# Interface mutations in a minibinder against a Burkholderia DUF3562 protein

Target, a DUF3562 domain-containing protein from Burkholderia: MHHDMLFDSLLAAARRRSITEGELMHMLDDEIARLADGARVHDYLRVIAIRRVRERLASHARAADAAHARRSGAR

Starting minibinder, 89 residues: SNEEKEEIASFAIEAMLAFFENLPVPEKTRKAVKKLAKIPLKTRKAKREVAKGLLKLIKENPEVEKMLKGNLKRIYKKAKKALEEYVAQ

The predicted pose of the binder on its target:
């Protein structure tokens, strides 16, 4: 179930950022719950949630890189 | 209702973008997906433009559906059909 092609791609991205599979599953469940609130079409929700979580991982990495750059920029 | 049809189209668009963003596709296709993903889906015109672009990419990349199994293949086919119906209106 959680080892389909889309999830495996997302898990690889998460692991590059030291996010565990358990943490990733939690993020995905949270996003699915957010999307389900008020939605009329439920079949797509997991696939869309994978997309939204991937964007969160990319955004978090940019923020972390910027923070590290500020801490390291005096060097 | 018209609101329901627009919601279905929006969800089908985002689902199809997810498939192309997460599966192995040629670089030309990846670049085209990135362009489509940047178009804000604020108007029916924008949604129709993105839906038409995705349908073109689906036609050009028949291997994408073939690599999918089970529930993912079912959802891919459903999203494709939803985009076709939306564009046909």
């Amino acid at each position: 179930m959680h080892h389909d092609m889309l999830f495996d791609s997302l898990l690889a991205a998460a692991r590059r950022r030291s996010i565990t599979e358990g943490e990733l599953m939690h993020m995905l469940d949270d996003e699915i719950a957010r999307l389900a609130d008020g939605a009329r079409v439920h079949d797509y929700l997991r696939v869309i949630a994978i997309r939204r979580v991937r964007e969160r991982l990319a955004s978090h990495a940019r923020a972390a890189d910027a923070a590290h750059a500020r801490r390291s920029g005096a060097r | 209702s018209n609101e329901e049809k627009e919601e279905i189209a929006s969800f089908a668009i985002e689902a199809m973008l997810a498939f192309f963003e997460n599966l192995p596709v040629p670089e030309k296709t990846r670049k085209a997906v990135k362009k489509l993903a940047k178009i804000p889906l604020k108007t029916r015109k924008a949604k129709r433009e993105v839906a038409k672009g995705l349908l073109k990419l689906i036609k050009e990349n028949p291997e994408v559906e073939k690599m999918l199994k089970g529930n993912l293949k079912r959802i891919y086919k459903k999203a494709k059909k939803a985009l076709e119906e939306y564009v046909a209106q």

The site on the target combined nonpolar and aromatic side chains (M5, L6, V41, Y44, V47, I48) with arginines (R40, R51, R52, R54) and the acidic D43. The binder met it mainly through helix 1, with support from helix 5. All structures and binding changes were computed by a predictive model, not measured. Each design was made by mutating the best binder so far, called the template, and was compared with it.

## E21G + N22W

Binder E21 formed a salt bridge with target R51, while N22 touched target L6 and hydrogen-bonded to R54. With E21G + N22W applied, contact with the target was predicted to weaken sharply. No reliable binding pose emerged. Glycine removed a charge pair and may have destabilized the helix, but its effect could not be separated from the tryptophan's.

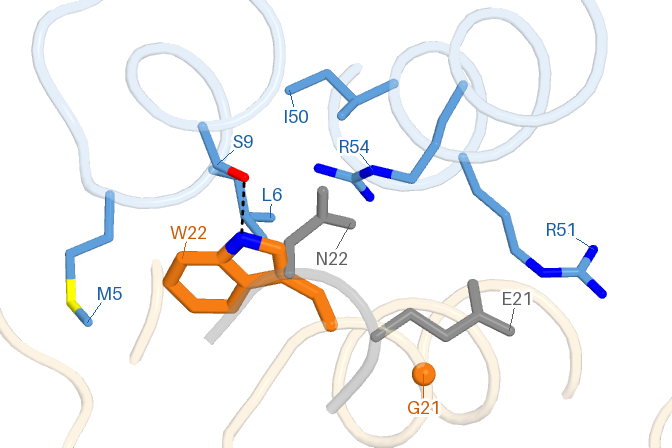
E21G + N22W near target L6, R51 and R54, with old side chains gray, new ones orange and target residues blue. Dashes in these pictures mark polar contacts in a single prediction; the description keeps to bonds found in a majority of the models.

## E7D + E21N

Binder E7 held target R40 through a salt bridge and a hydrogen bond to its backbone, and E21 paired with target R51. E7D + E21N left the modelled hold far looser than the template's, with the binder's placement uncertain. Aspartate kept the charge but may have lacked the reach, while asparagine gave up both.

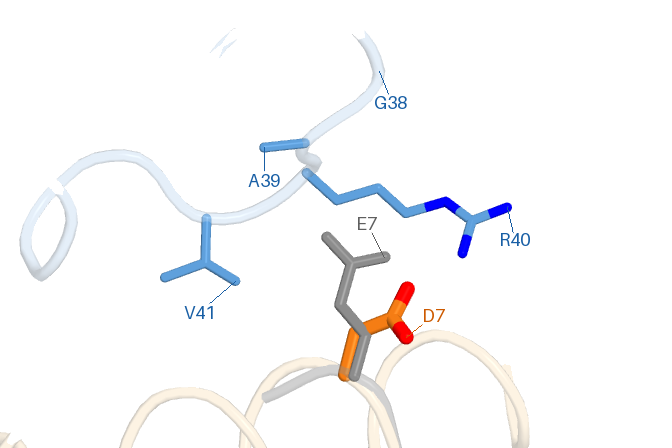
E7D overlaid on the template pose, beside target R40 and V41.

## A15I + L23Y

Binder A15 lay against target Y44, and the loop residue L23 against target M5 and L6. For A15I + L23Y, the computed binding verdict was strongly unfavorable. The complex could not be modelled with confidence. Both replacements were larger, so crowding at either nonpolar contact was a plausible cause.

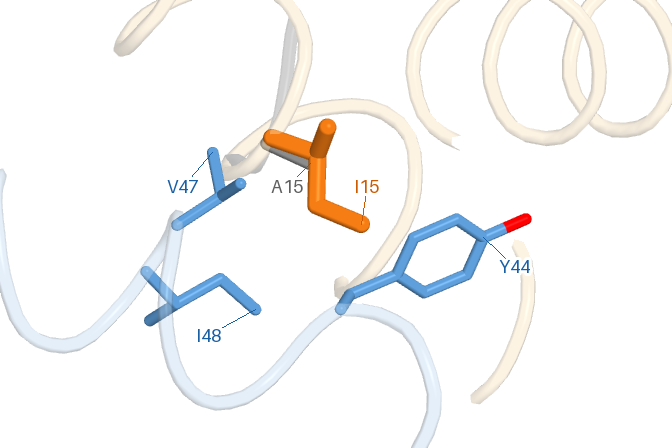
A15I overlaid on the template pose, with target Y44, V47 and I48.

## E14K + R74G

Binder E14 touched target I48 and bridged to R51 and R52, while binder R74 paired with target D43. E14K + R74G was expected to lower affinity greatly, and it yielded no dependable pose. Lysine probably met repulsion from the arginines, and glycine removed another charge pair.

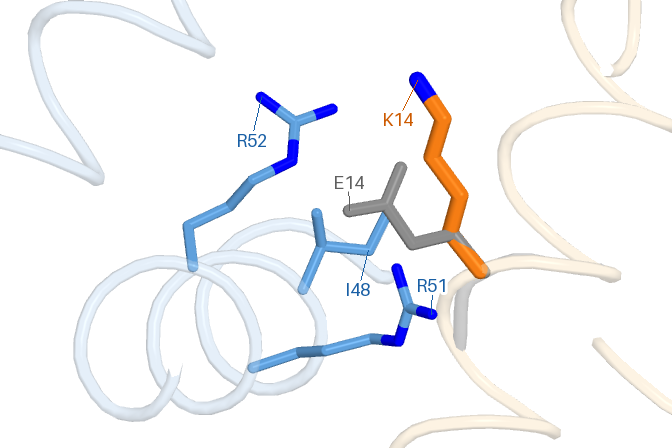
E14K superimposed on the template pose, near target I48, R51 and R52.

## I8G + A15T

Binder I8 rested on target V41, and A15 on target Y44. When I8G + A15T was introduced, binding was predicted to weaken substantially. T15 touched target Y44 and V47, but G8 made no lasting contact. The bond from E7 to the target R40 backbone disappeared, as did the bridge from R74 to target D43. Glycine and threonine both favor helices less than the residues they replaced, which may have unsettled helix 1.

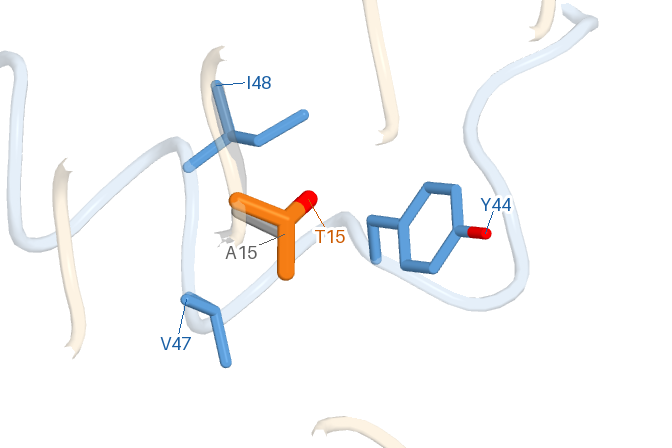
A15T with target Y44, V47 and I48.

## E14A + E21D

Binder E14 and E21 both paired with target R51, and E14 also with R52. E14A + E21D made the predicted grip much looser, and no pose could be trusted. Removing one carboxylate and shortening the other side chain likely left these arginines poorly matched.

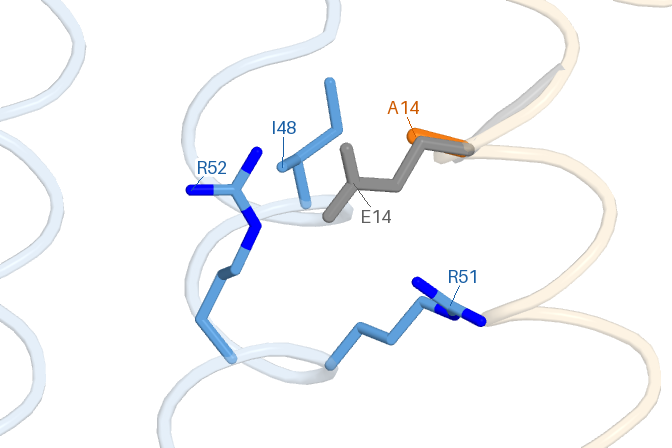
E14A overlaid on the template pose, beside target I48, R51 and R52.

## N22K + A37Q

Binder N22 contacted target L6 and R54, whereas A37, in helix 2, only grazed target R51. The predicted verdict on N22K + A37Q was heavily unfavorable, with no well-defined binding mode. A positive charge beside target R54 may have been repulsive, although A37Q could also have contributed.

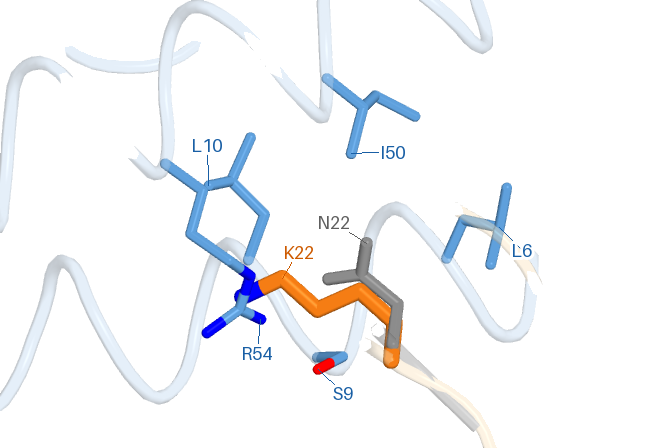
N22K superimposed on the template pose, among target L6, S9, I50 and R54.

## F11W + I75V

Binder F11 sat among target A39, V41, Y44 and I48, and I75 covered target Y44 and V47. F11W + I75V was expected to cut affinity severely. The binder's position became uncertain. Tryptophan may have been too broad for its space, or valine too short to preserve the packing of helix 5.

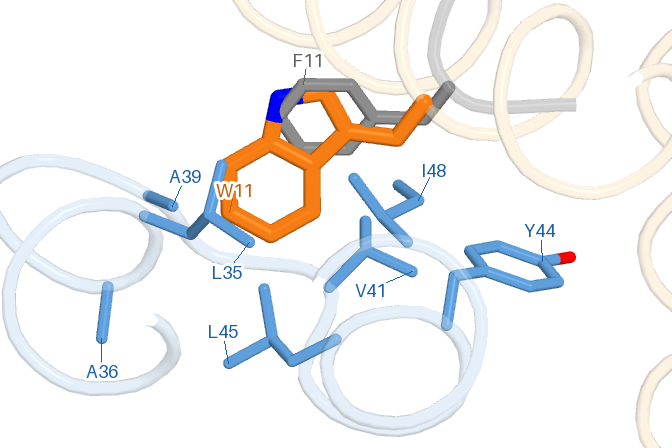
F11W among target A39, V41, Y44, L45 and I48.

## E21R + L68P

Binder E21 bridged to target R51, and the loop residue L68 brushed target M5. With E21R + L68P in place, the interaction was predicted to weaken drastically, and no credible pose remained. Charge reversal beside target R51 was a likely cause, and proline may also have distorted the loop.

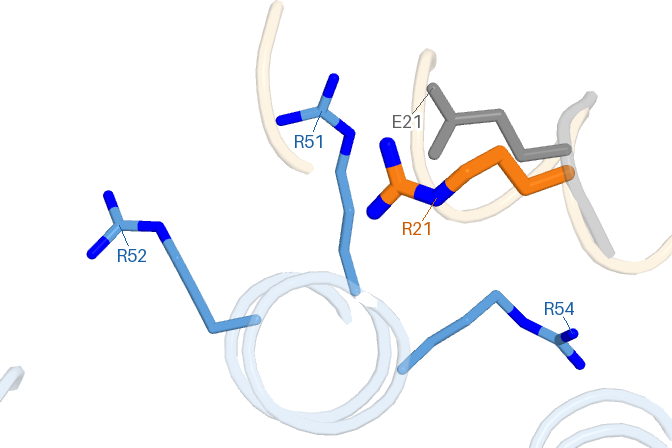
E21R overlaid on the template pose, near target R51, R52 and R54.

## E14A + E21Q

Binder E14 and E21 supplied the acidic partners of target R51. E14A + E21Q left the computed hold far looser, without a reliable pose. Glutamine preserved the length at position 21, but both charges were gone, consistent with a need for acidic groups here.

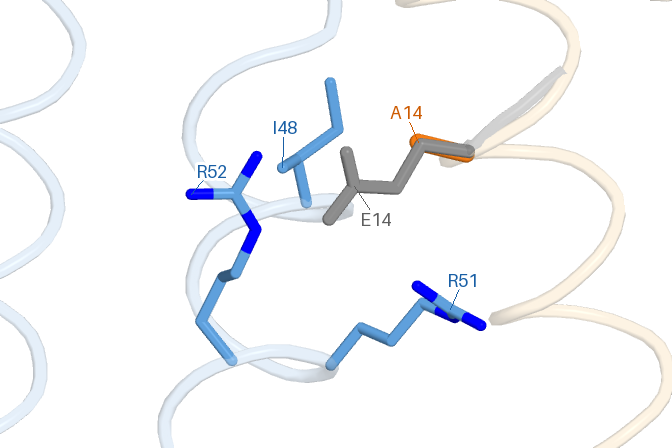
E14A placed on the template pose, with target I48, R51 and R52.

## E7D + E21Q

Binder E7 and E21 formed salt bridges with target R40 and R51, respectively. For E7D + E21Q, the modelled binding verdict was very unfavorable, and the arrangement of the complex was unresolved. As with E7D + E21N, shorter reach at position 7, lost charge at 21, or both could have been responsible.

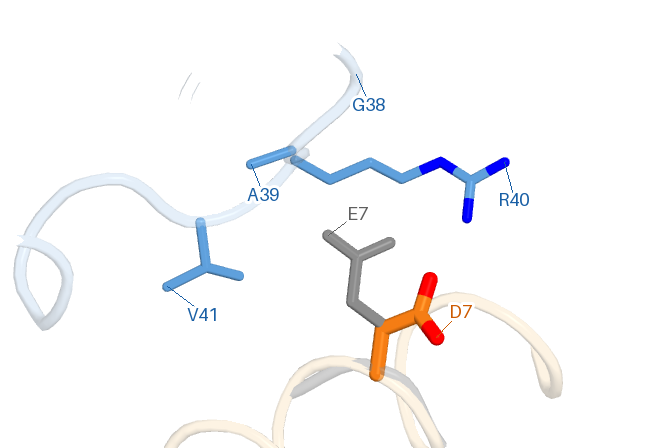
E7D superimposed on the template pose, along target G38, A39, R40 and V41.

## E3Q + N22Q

Binder E3 made marginal contact with target R40, and N22 hydrogen-bonded to target R54. E3Q + N22Q was expected to lower affinity, so the starting design remained the template. Q3 had no stable contact, and Q22 touched target L6 and R54 without the hydrogen bond. E7 also lost its bond to the target R40 backbone, and A18 its contact with target V47. The longer amide may have spoiled the bonding geometry without adding useful packing.

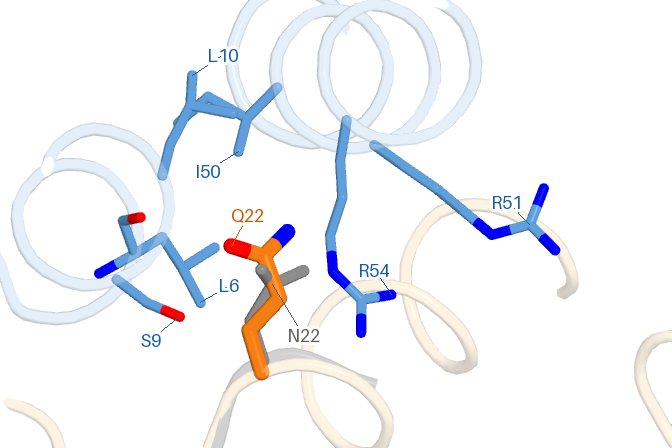
N22Q beside target L6, S9, I50 and R54.

## E4Y + E7Q

Binder E4 only skimmed target R40, while E7 engaged both its charge and its backbone. When E4Y + E7Q was applied, contact with the target was predicted to strengthen, and this design became the template. Y4 lay against target R40 and V41. Q7 kept the backbone hydrogen bond but not the salt bridge, and A12 lost contact with target Y44. Aromatic rings pack well against arginine and valine, so the tyrosine may have outweighed these losses, though neither mutation was tested alone.

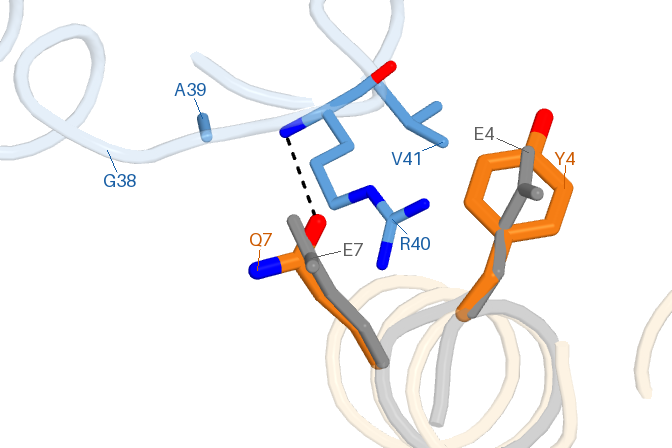
E4Y + E7Q along target G38, A39, R40 and V41.

## Q7E + E84K

Binder Q7 bonded to the backbone of target R40, whereas E84, in helix 5, had no persistent target contact. Q7E + E84K left the predicted hold tighter, and both mutations were carried forward with Y4. The restored E7 regained its salt bridge and bonded to the backbone of both target R40 and V41, although R74 lost its bridge to target D43. The contacts pointed to glutamate as the likelier cause. K84 made no steady contact, but an indirect effect was not excluded.

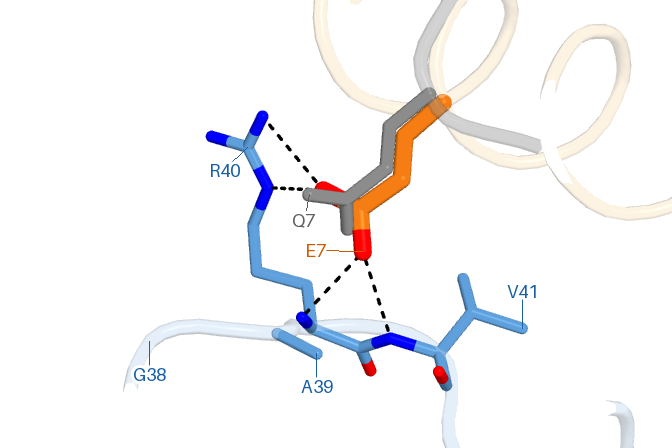
Q7E beside target R40 and V41.

## E14A + L17G

Binder E14 paired with target R51 and R52, and L17 leaned on target R51. The computed verdict on E14A + L17G was strongly unfavorable, with no convincing pose. Even with E21 retained, the loss of both charge and packing around target R51 appeared too costly, and glycine may have weakened the helix.

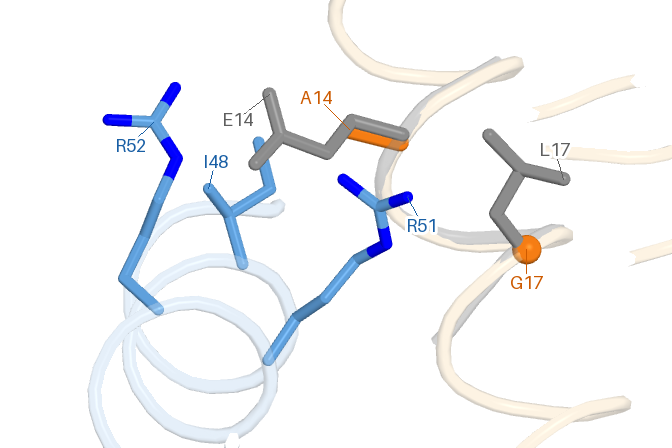
E14A + L17G overlaid on the template pose, near target I48, R51 and R52.

## F11K + N22F

In the template, binder F11 touched target A39, V41, Y44, L45 and I48. N22 touched target L6 and made hydrogen bonds with S9 and R54. F11K + N22F was expected to raise affinity, and it became the new template.

F22 gave up those hydrogen bonds but spread across target L6, S9, I50, R51 and R54. K11 retained the old ring's partners except target A39, presumably through its long hydrocarbon stem. E21 gained a backbone hydrogen bond with target R54, while A18 and L23 lost contact with target V47 and L6, respectively. Broader packing at position 22 plausibly explained the gain, but the two mutations were not separated.

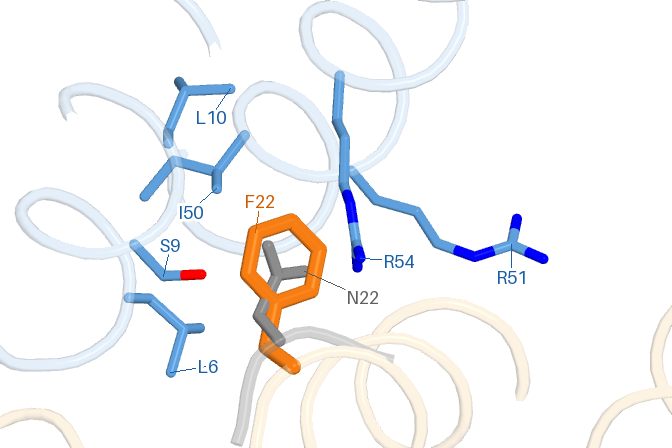
N22F among target L6, S9, I50, R51 and R54.

## E3K + A12V

Binder E3 grazed target R40, and A12 again rested on target Y44 in this template. With E3K + A12V applied, binding was predicted to weaken markedly. K3 made no lasting contact, and V12 still touched target Y44. Y4 lost target V41, and E7 lost its packing and backbone bond with target R40, although I8 regained target V41 and R74 regained target D43. Charge repulsion or valine's bulk may have shifted the start of helix 1.

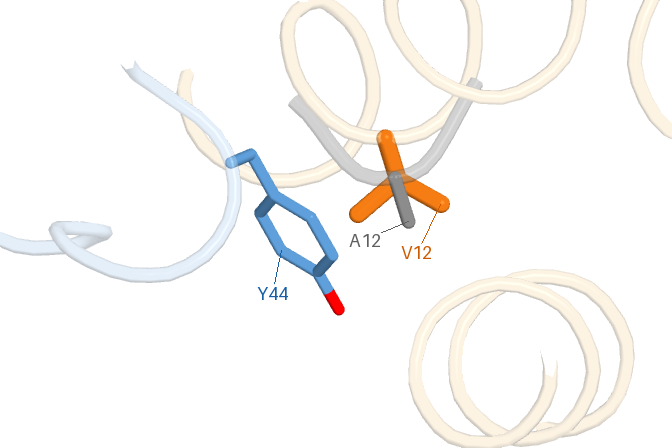
A12V beside target Y44.

## E7S + K11L

Binder E7 bonded to the backbone of target R40 and V41, and K11 lay among target V41, Y44, L45 and I48. E7S + K11L left the modelled hold far looser than the template's. S7 scarcely reached target R40, and L11 did not touch target L45. Renewed contacts from I8, L23 and R74 to target V41, L6 and D43 did not compensate. Serine was probably too short to bond to the loop, though leucine may have added to the loss.

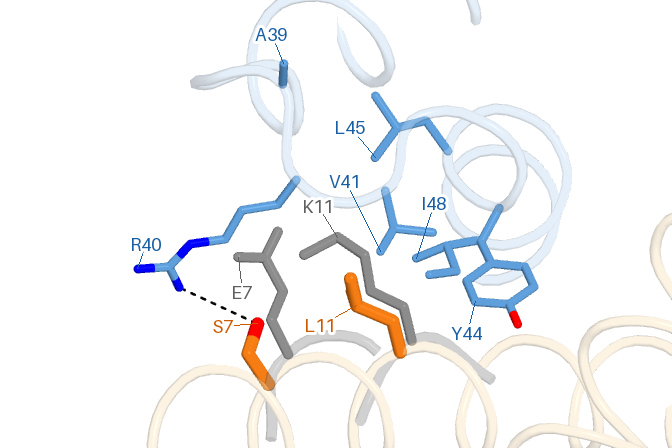
E7S + K11L with target R40, V41, Y44, L45 and I48.

## Final design: E4Y + F11K + N22F + E84K

The best design came from E4Y + E7Q, then Q7E + E84K, then F11K + N22F, with position 7 ending as its original glutamate. It was predicted to bind far better than the starting design, and its interface was modelled with confidence.

Final sequence: SNEYKEEIASKAIEAMLAFFEFLPVPEKTRKAVKKLAKIPLKTRKAKREVAKGLLKLIKENPEVEKMLKGNLKRIYKKAKKALKEYVAQ

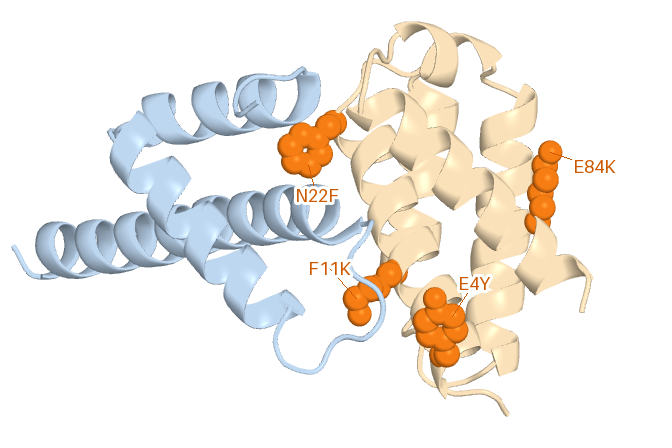
The final complex, with the target pale blue, the binder pale orange and the side chains from E4Y, F11K, N22F and E84K as orange spheres.

## What the target wanted from a binder

Helix 1 carried most of the interface. Because mutations came in pairs, preferences at single positions remained inferences. The predictions favored glutamates at binder positions 14 and 21, facing the target's R51 and R52 patch: every design that altered either lost a reliable pose. At position 7 they favored a long hydrogen-bond acceptor able to reach the target backbone around R40, with glutamate apparently preferred to glutamine.

The predictions also favored aromatic rings at both ends of this stretch, Y4 against target R40 and V41, and F22 between target L6, I50 and R54. Position 11 accepted phenylalanine or lysine against target V41, Y44 and I48. Small alanines at 12 and 15 stayed against target Y44, supported by the nonpolar F19, L72 and I75 and by the bridge from K78 to target D43. The bridge from R74 appeared dispensable.

The predictions argued against shortening position 7, removing or reversing the charge at 14 or 21, enlarging 12 or 15, and placing glycine in the interface helices. Bulk or hydrophobicity alone was no guarantee, since designs with tryptophan at 11 or 22, or leucine at 11, were all predicted to bind much more weakly.